Binder design against an HK97 gp10 family phage protein

A tryptophan on a target strand is the landmark of this site, which also takes in nearby loops and a helical surface. The target is an HK97 gp10 family phage protein from Agaricales, possibly a single domain of it, and the binder is a 72-residue minibinder.

Target sequence: MAGLVVDIVKGIQSAVKEDNTNRETFTTGVVAEGRRRWPEYNFVVCHVEHASQWDGIRGQDWDHRHEEVDIVVGGTIGYEIYYARSGIFQRVGDGGYINWAFAGNVQEKSFDGKTLRFASPV

Starting binder: MELKKLDPDAILQIGADDPNGILIQASLFKNGVKIKFYPENQLEPVEIEETEEQKRLAKKLEKIILDYLKSQ

Backbone model:
């Protein structure tokens, strides 16, 4: 009986760990591949509430996409992916649970670390 | 909103949060990479006793940002 309960707990913990791995693979992978493929842009991936003020023209100097990541517990989780030559990104929602990643030329941060100013990476 | 300037010698950064809300940031310099850990709601990095998961993620980010130097 005790061994069966331990196996059930390990199964739950394993599923949660796999979800974190899927989220991490997606978030870090997207910003890494984005920077490799398009070094003229900065990249941000974010699941939680956020705001942005990107410079220039949407579709030319910046844009975004929505993508869903499969998870074992609860189906899928959505992320917004931004690419931008320059501008400001502000994470409003909570950190943790692998909720955001970024790569680029970060020049400034707010005191709480949630607001980033990106300059051109090239 | 008040923004603080980061190290002007840094060329590029990559950051990602861990499951506990610690932001792990790698900054690329001419002479190497620096890894910093930022707790939620703090601008200043802290010295922490890294978990094995945090060490793994930091090493992953370091490798990613170093590979940008090789893409010349």

All structures and binding outcomes here are predictions from modeled interfaces, not measurements. Each mutant is compared with the parent sequence, the leading design at that point. Residues belong to the binder unless identified as the target's.

1. What does the loop mutation E40→T do? Result: It is predicted to diminish binding greatly. E40 forms a salt bridge with target R91 and a hydrogen bond to the target's G95 backbone. The short, neutral threonine loses both, a plausible cause, although D17 takes over the salt bridge.

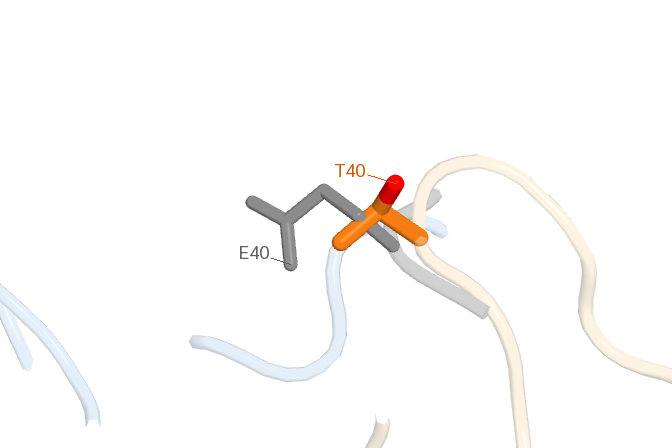
E40→T with the old binder overlaid on the new pose, old side chain gray and new orange; target residues, blue in the close-ups, are too distant to appear here. These views use one predicted model apiece and draw its polar contacts as dashes; the discussion ignores those that don't recur across predictions.

2. How does L6→I + I14→V, in a loop and the first strand, fare? Result: The pair is computed to be favorable and becomes the parent sequence. I6 keeps the backbone hydrogen bond to target Q107 and still touches target V106 and K109. V14 retains target A103 but loses target V31. These trimmed contacts do not explain the gain, and neither mutation can be credited alone.

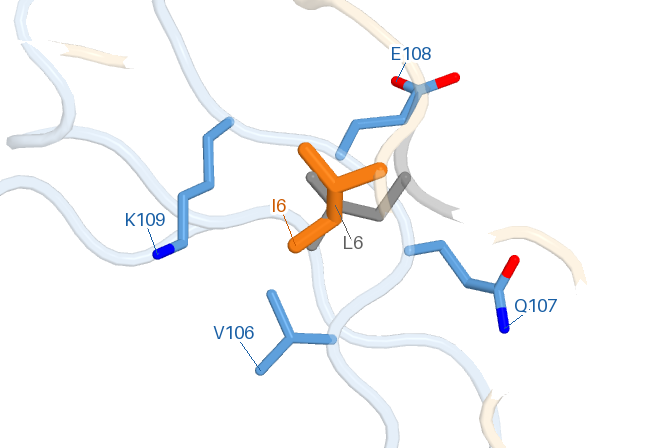
L6→I beside target V106, Q107, E108 and K109.

3. What follows from G15→H + K60→L, in the first strand and the helix? Result: The mutant is expected to be a far weaker binder. In the parent, G15 pairs backbone to backbone with target F102, and K60 forms a salt bridge with target E24. The mutant cannot be placed reliably, so crowding and lost charge are only possible explanations.

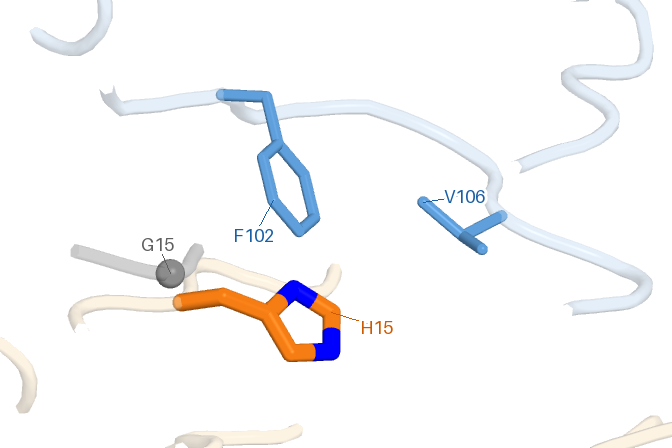
G15→H near target F102 and V106.

4. How does D17→Y affect the first strand? Result: It is computed to be strongly unfavorable. Aspartate hydrogen-bonds to the target backbone at G96, N99 and W100. Tyrosine gives this up to bond with target R91 and lie against W100, suggesting that a ring cannot replace the compact carboxylate.

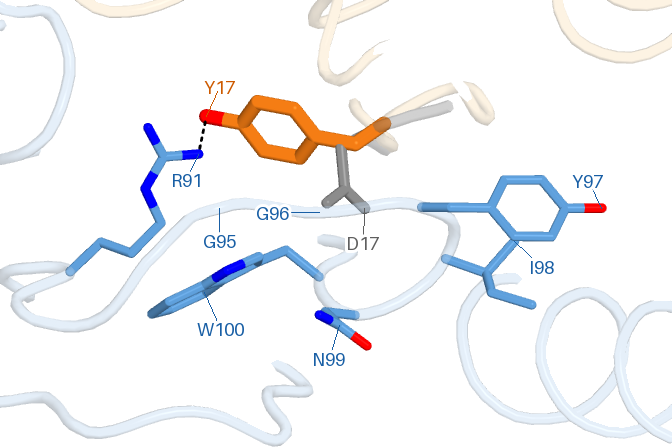
D17→Y with target R91 and G95 through W100.

5. What about Q42→S, in a loop? Result: Predicted binding is essentially unchanged, and the parent stays. A backbone hydrogen bond to target D112 disappears and serine merely grazes that loop, while N41 gains a bond to target K114. The glutamine seems dispensable.

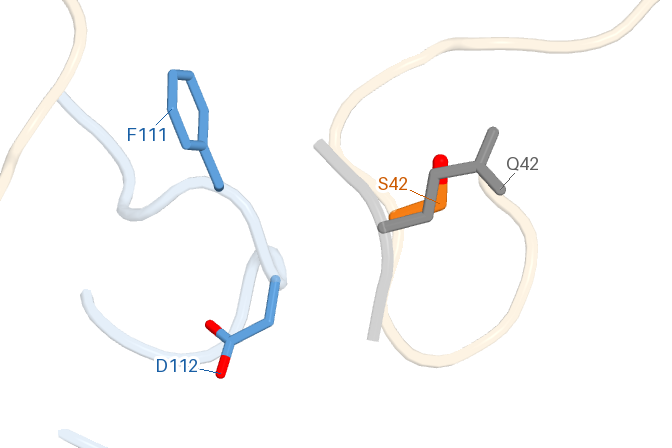
Q42→S beside target F111 and D112.

6. How does the strand mutation D17→E compare? Result: A much weaker binder is expected. Glutamate forms a salt bridge with target R91 and a hydrogen bond with target W100, but loses aspartate's bonds to the target backbone. Since the charge is the same, length probably matters.

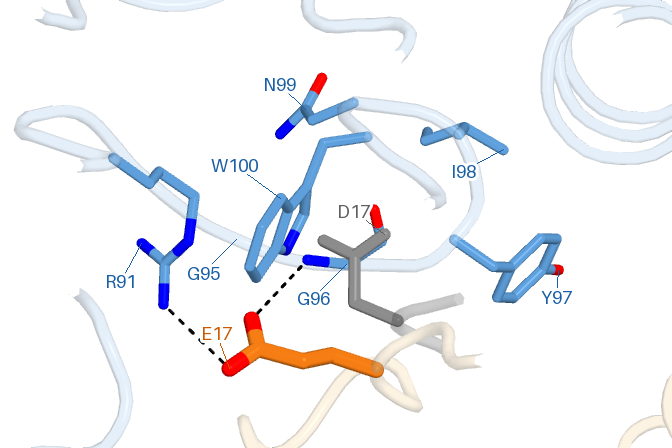
D17→E with target R91 and G95 through W100.

7. What happens with R56→Y + K60→Y in the helix? Result: Predicted binding diminishes sharply. Both original residues form salt bridges with target E24. Y56 finds no lasting partner and Y60 rests against target T28, so the lost charge pairing is a likely cost.

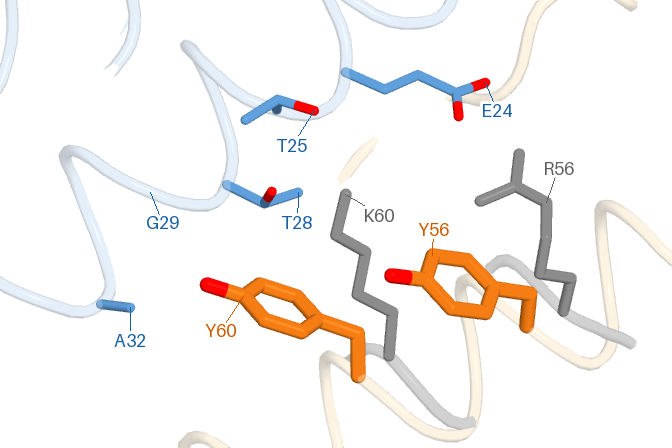
R56→Y + K60→Y facing target E24, T25, T28, G29 and A32.

8. What does K60→F do alone in the helix? Result: This mutation is computed to be highly unfavorable. The ring meets target T28 but cannot pair with target E24, and Y68 loses contact with target R35 and P39. Lysine may help seat the whole helix.

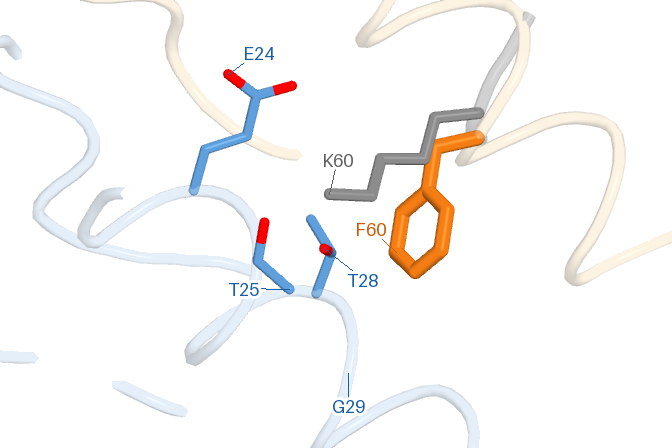
K60→F near target E24, T25, T28 and G29.

9. How does Q42→E + K60→R, in a loop and the helix, fare? Result: The mutant is expected to be a weaker binder. R60 preserves the salt bridge with target E24 and touches target T28. E42 loses the backbone bond to target D112 and may be repelled by its like charge. Either mutation could be responsible.

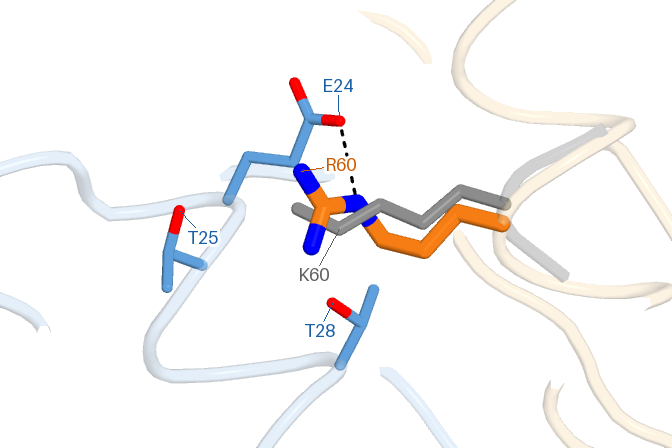
K60→R with target E24, T25 and T28.

10. What is the effect of V14→E + Q42→A, in the first strand and a loop? Result: Together they are predicted to diminish binding substantially. E14 keeps target A103 and adds a salt bridge with target R35. A42 trades its backbone bond with target D112 for bonds to target K109 and F111, while Q25 and L43 lose theirs to those residues. The new bonds evidently do not compensate.

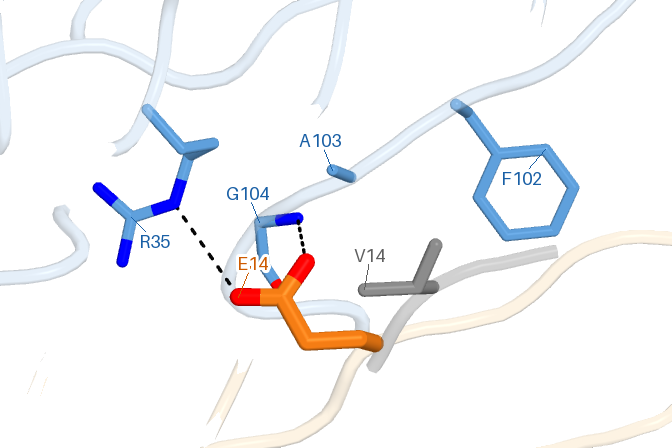
V14→E with target R35, F102, A103 and G104.

11. What about G15→N + Y38→N, in the first and third strands? Result: The combination is computed to be very unfavorable. No dependable bound arrangement emerges. In the parent, Y38 only brushes target K109, which makes disturbed pairing between position 15 and target F102 the likelier, though unproven, cause.

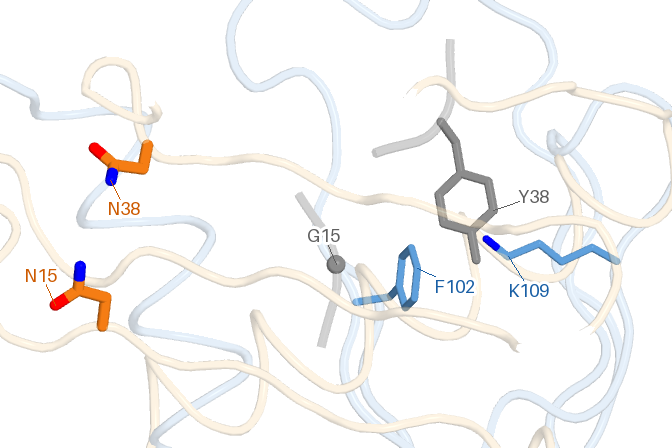
G15→N + Y38→N overlaid on the parent's pose, with target F102 and K109.

12. How does D18→F + Y68→F, in the first strand and the helix, compare? Result: Expect a far weaker binder. F18 replaces a backbone hydrogen bond to target Y97 with nonpolar contact. F68 keeps target R35 and P39 and adds target R36. The lost bond may matter, but the mutations are not separated.

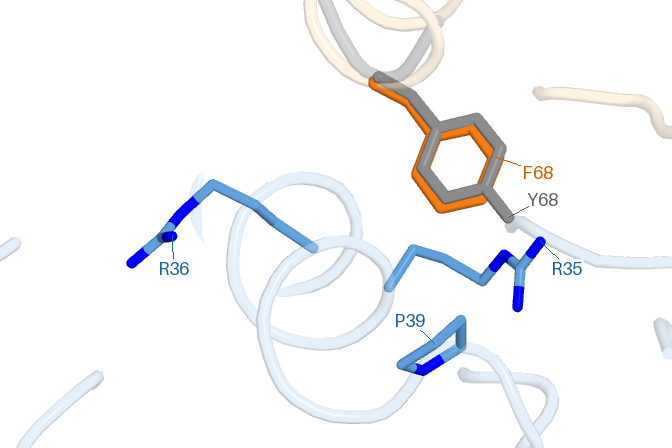
Y68→F beside target R35, R36 and P39.

13. What does I6→H + K60→Y do to the loop and helix? Result: It is predicted to diminish binding. H6 keeps the backbone bond to target Q107 but exchanges contact with target V106 for E108. Y60 again gives up the salt bridge with target E24 to lie against T28, which may account for the decline.

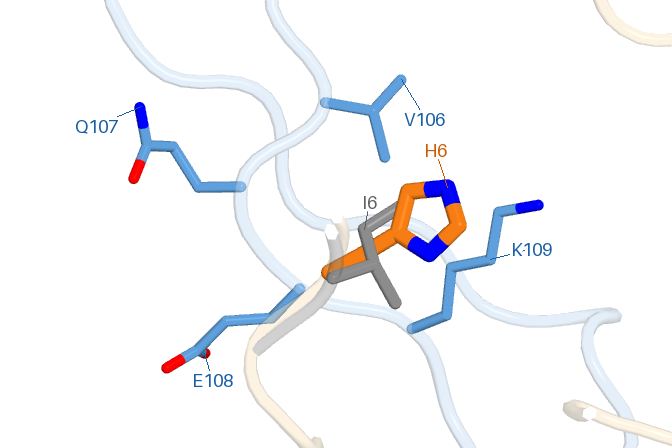
I6→H beside target V106, Q107, E108 and K109.

14. How does G15→L + D17→T, both in the first strand, fare? Result: The pair is computed to be strongly unfavorable. L15 still pairs with target F102 and touches target V106, but L23 loses its F102 contact, perhaps through crowding. T17 keeps the bond to the target's G96 backbone but not those to N99 and W100.

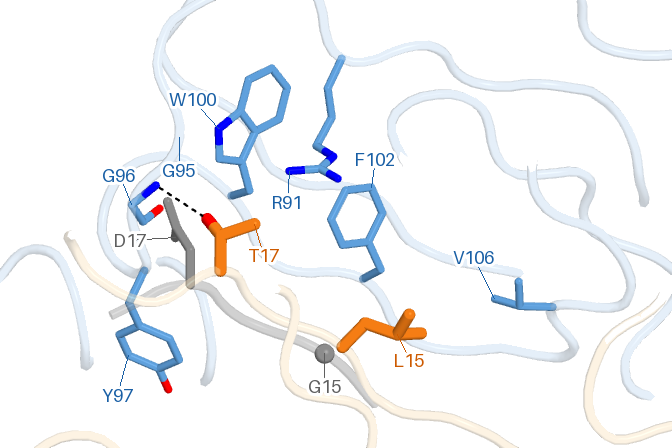
G15→L + D17→T with target R91, G95, G96, Y97, W100, F102 and V106.

15. What happens with the loop mutation L43→Y? Result: The mutant is expected to be a weaker binder. Leucine nestles against target K109 and F111. Tyrosine shifts to target S110 and F111, and its backbone bonds to K109 instead of F111. The larger ring may fit less well.

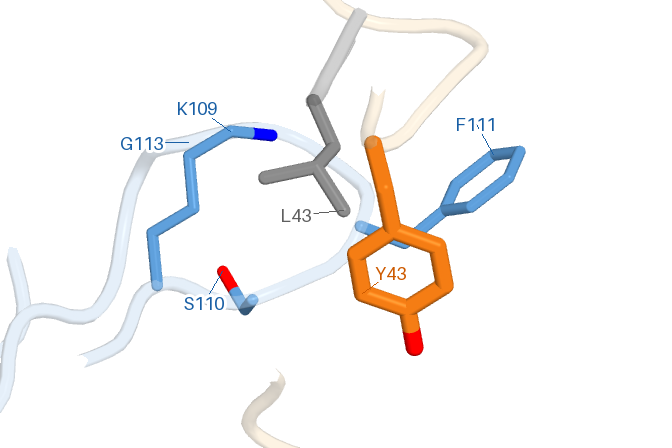
L43→Y with target K109, S110, F111 and G113.

16. What does Q25→M do in the second strand? Result: It is predicted to boost binding, and the mutant becomes the parent sequence. Glutamine's hydrogen bond to target K109 gives way to methionine's contacts with target F102 and V106, a nonpolar patch that probably suits a flexible hydrophobic side chain. The gain comes despite losing the bond from L43 to target F111 and the salt bridge from E40 to target R91, so neither seems essential.

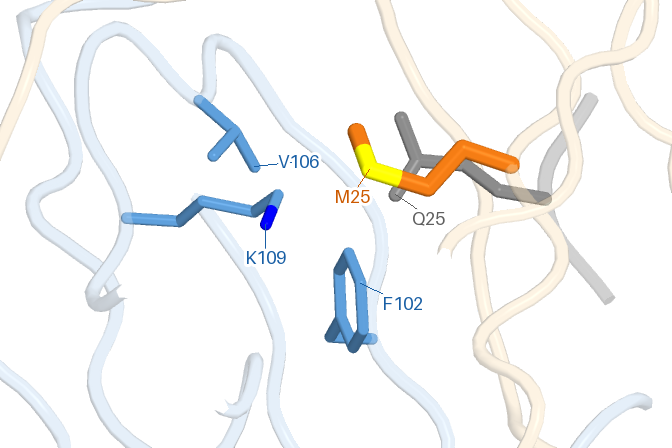
Q25→M with target F102, V106 and K109.

17. How does P19→V, in a loop, compare? Result: It is computed to be about neutral, and the parent stays. Both small nonpolar residues rest against target Y97, so the proline ring appears unnecessary for this contact.

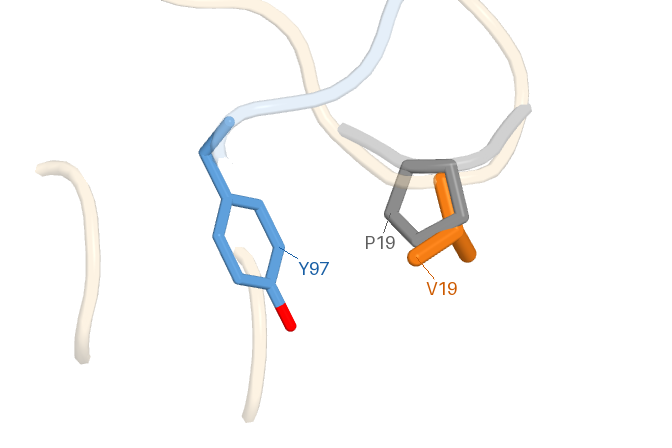
P19→V beside target Y97.

The best design carries L6→I + I14→V + Q25→M. It is expected to be a far stronger binder than the starting design, and its modeled interface is confident.

Final binder: MELKKIDPDAILQVGADDPNGILIMASLFKNGVKIKFYPENQLEPVEIEETEEQKRLAKKLEKIILDYLKSQ

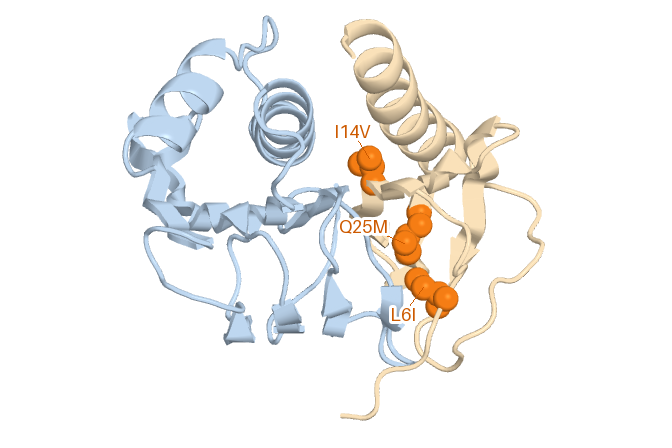
The final complex, with the target pale blue, the binder pale orange and the side chains that differ from the start as orange spheres.

The predictions favor a binder that pairs its backbone with the target's strands: K4 and I6 with target K109 and Q107, and Q13 and G15 with target G104 and F102. Glycine looks safest at 15, although every replacement came with a second mutation. Position 17 favors aspartate, short and acidic, near target R91, G96 and W100.

Nonpolar side chains suit the surrounding surface: M25 against target F102 and V106, L43 against target K109 and F111, and I6 and V14, supported only as a pair. On the helix, the predictions favor R56 and especially K60 opposite target E24. Serine at 42 and valine at 19 are tolerated. They argue against threonine at 40, rings at 17, 43 or 60, and lengthening D17, even when a replacement brings a new salt bridge.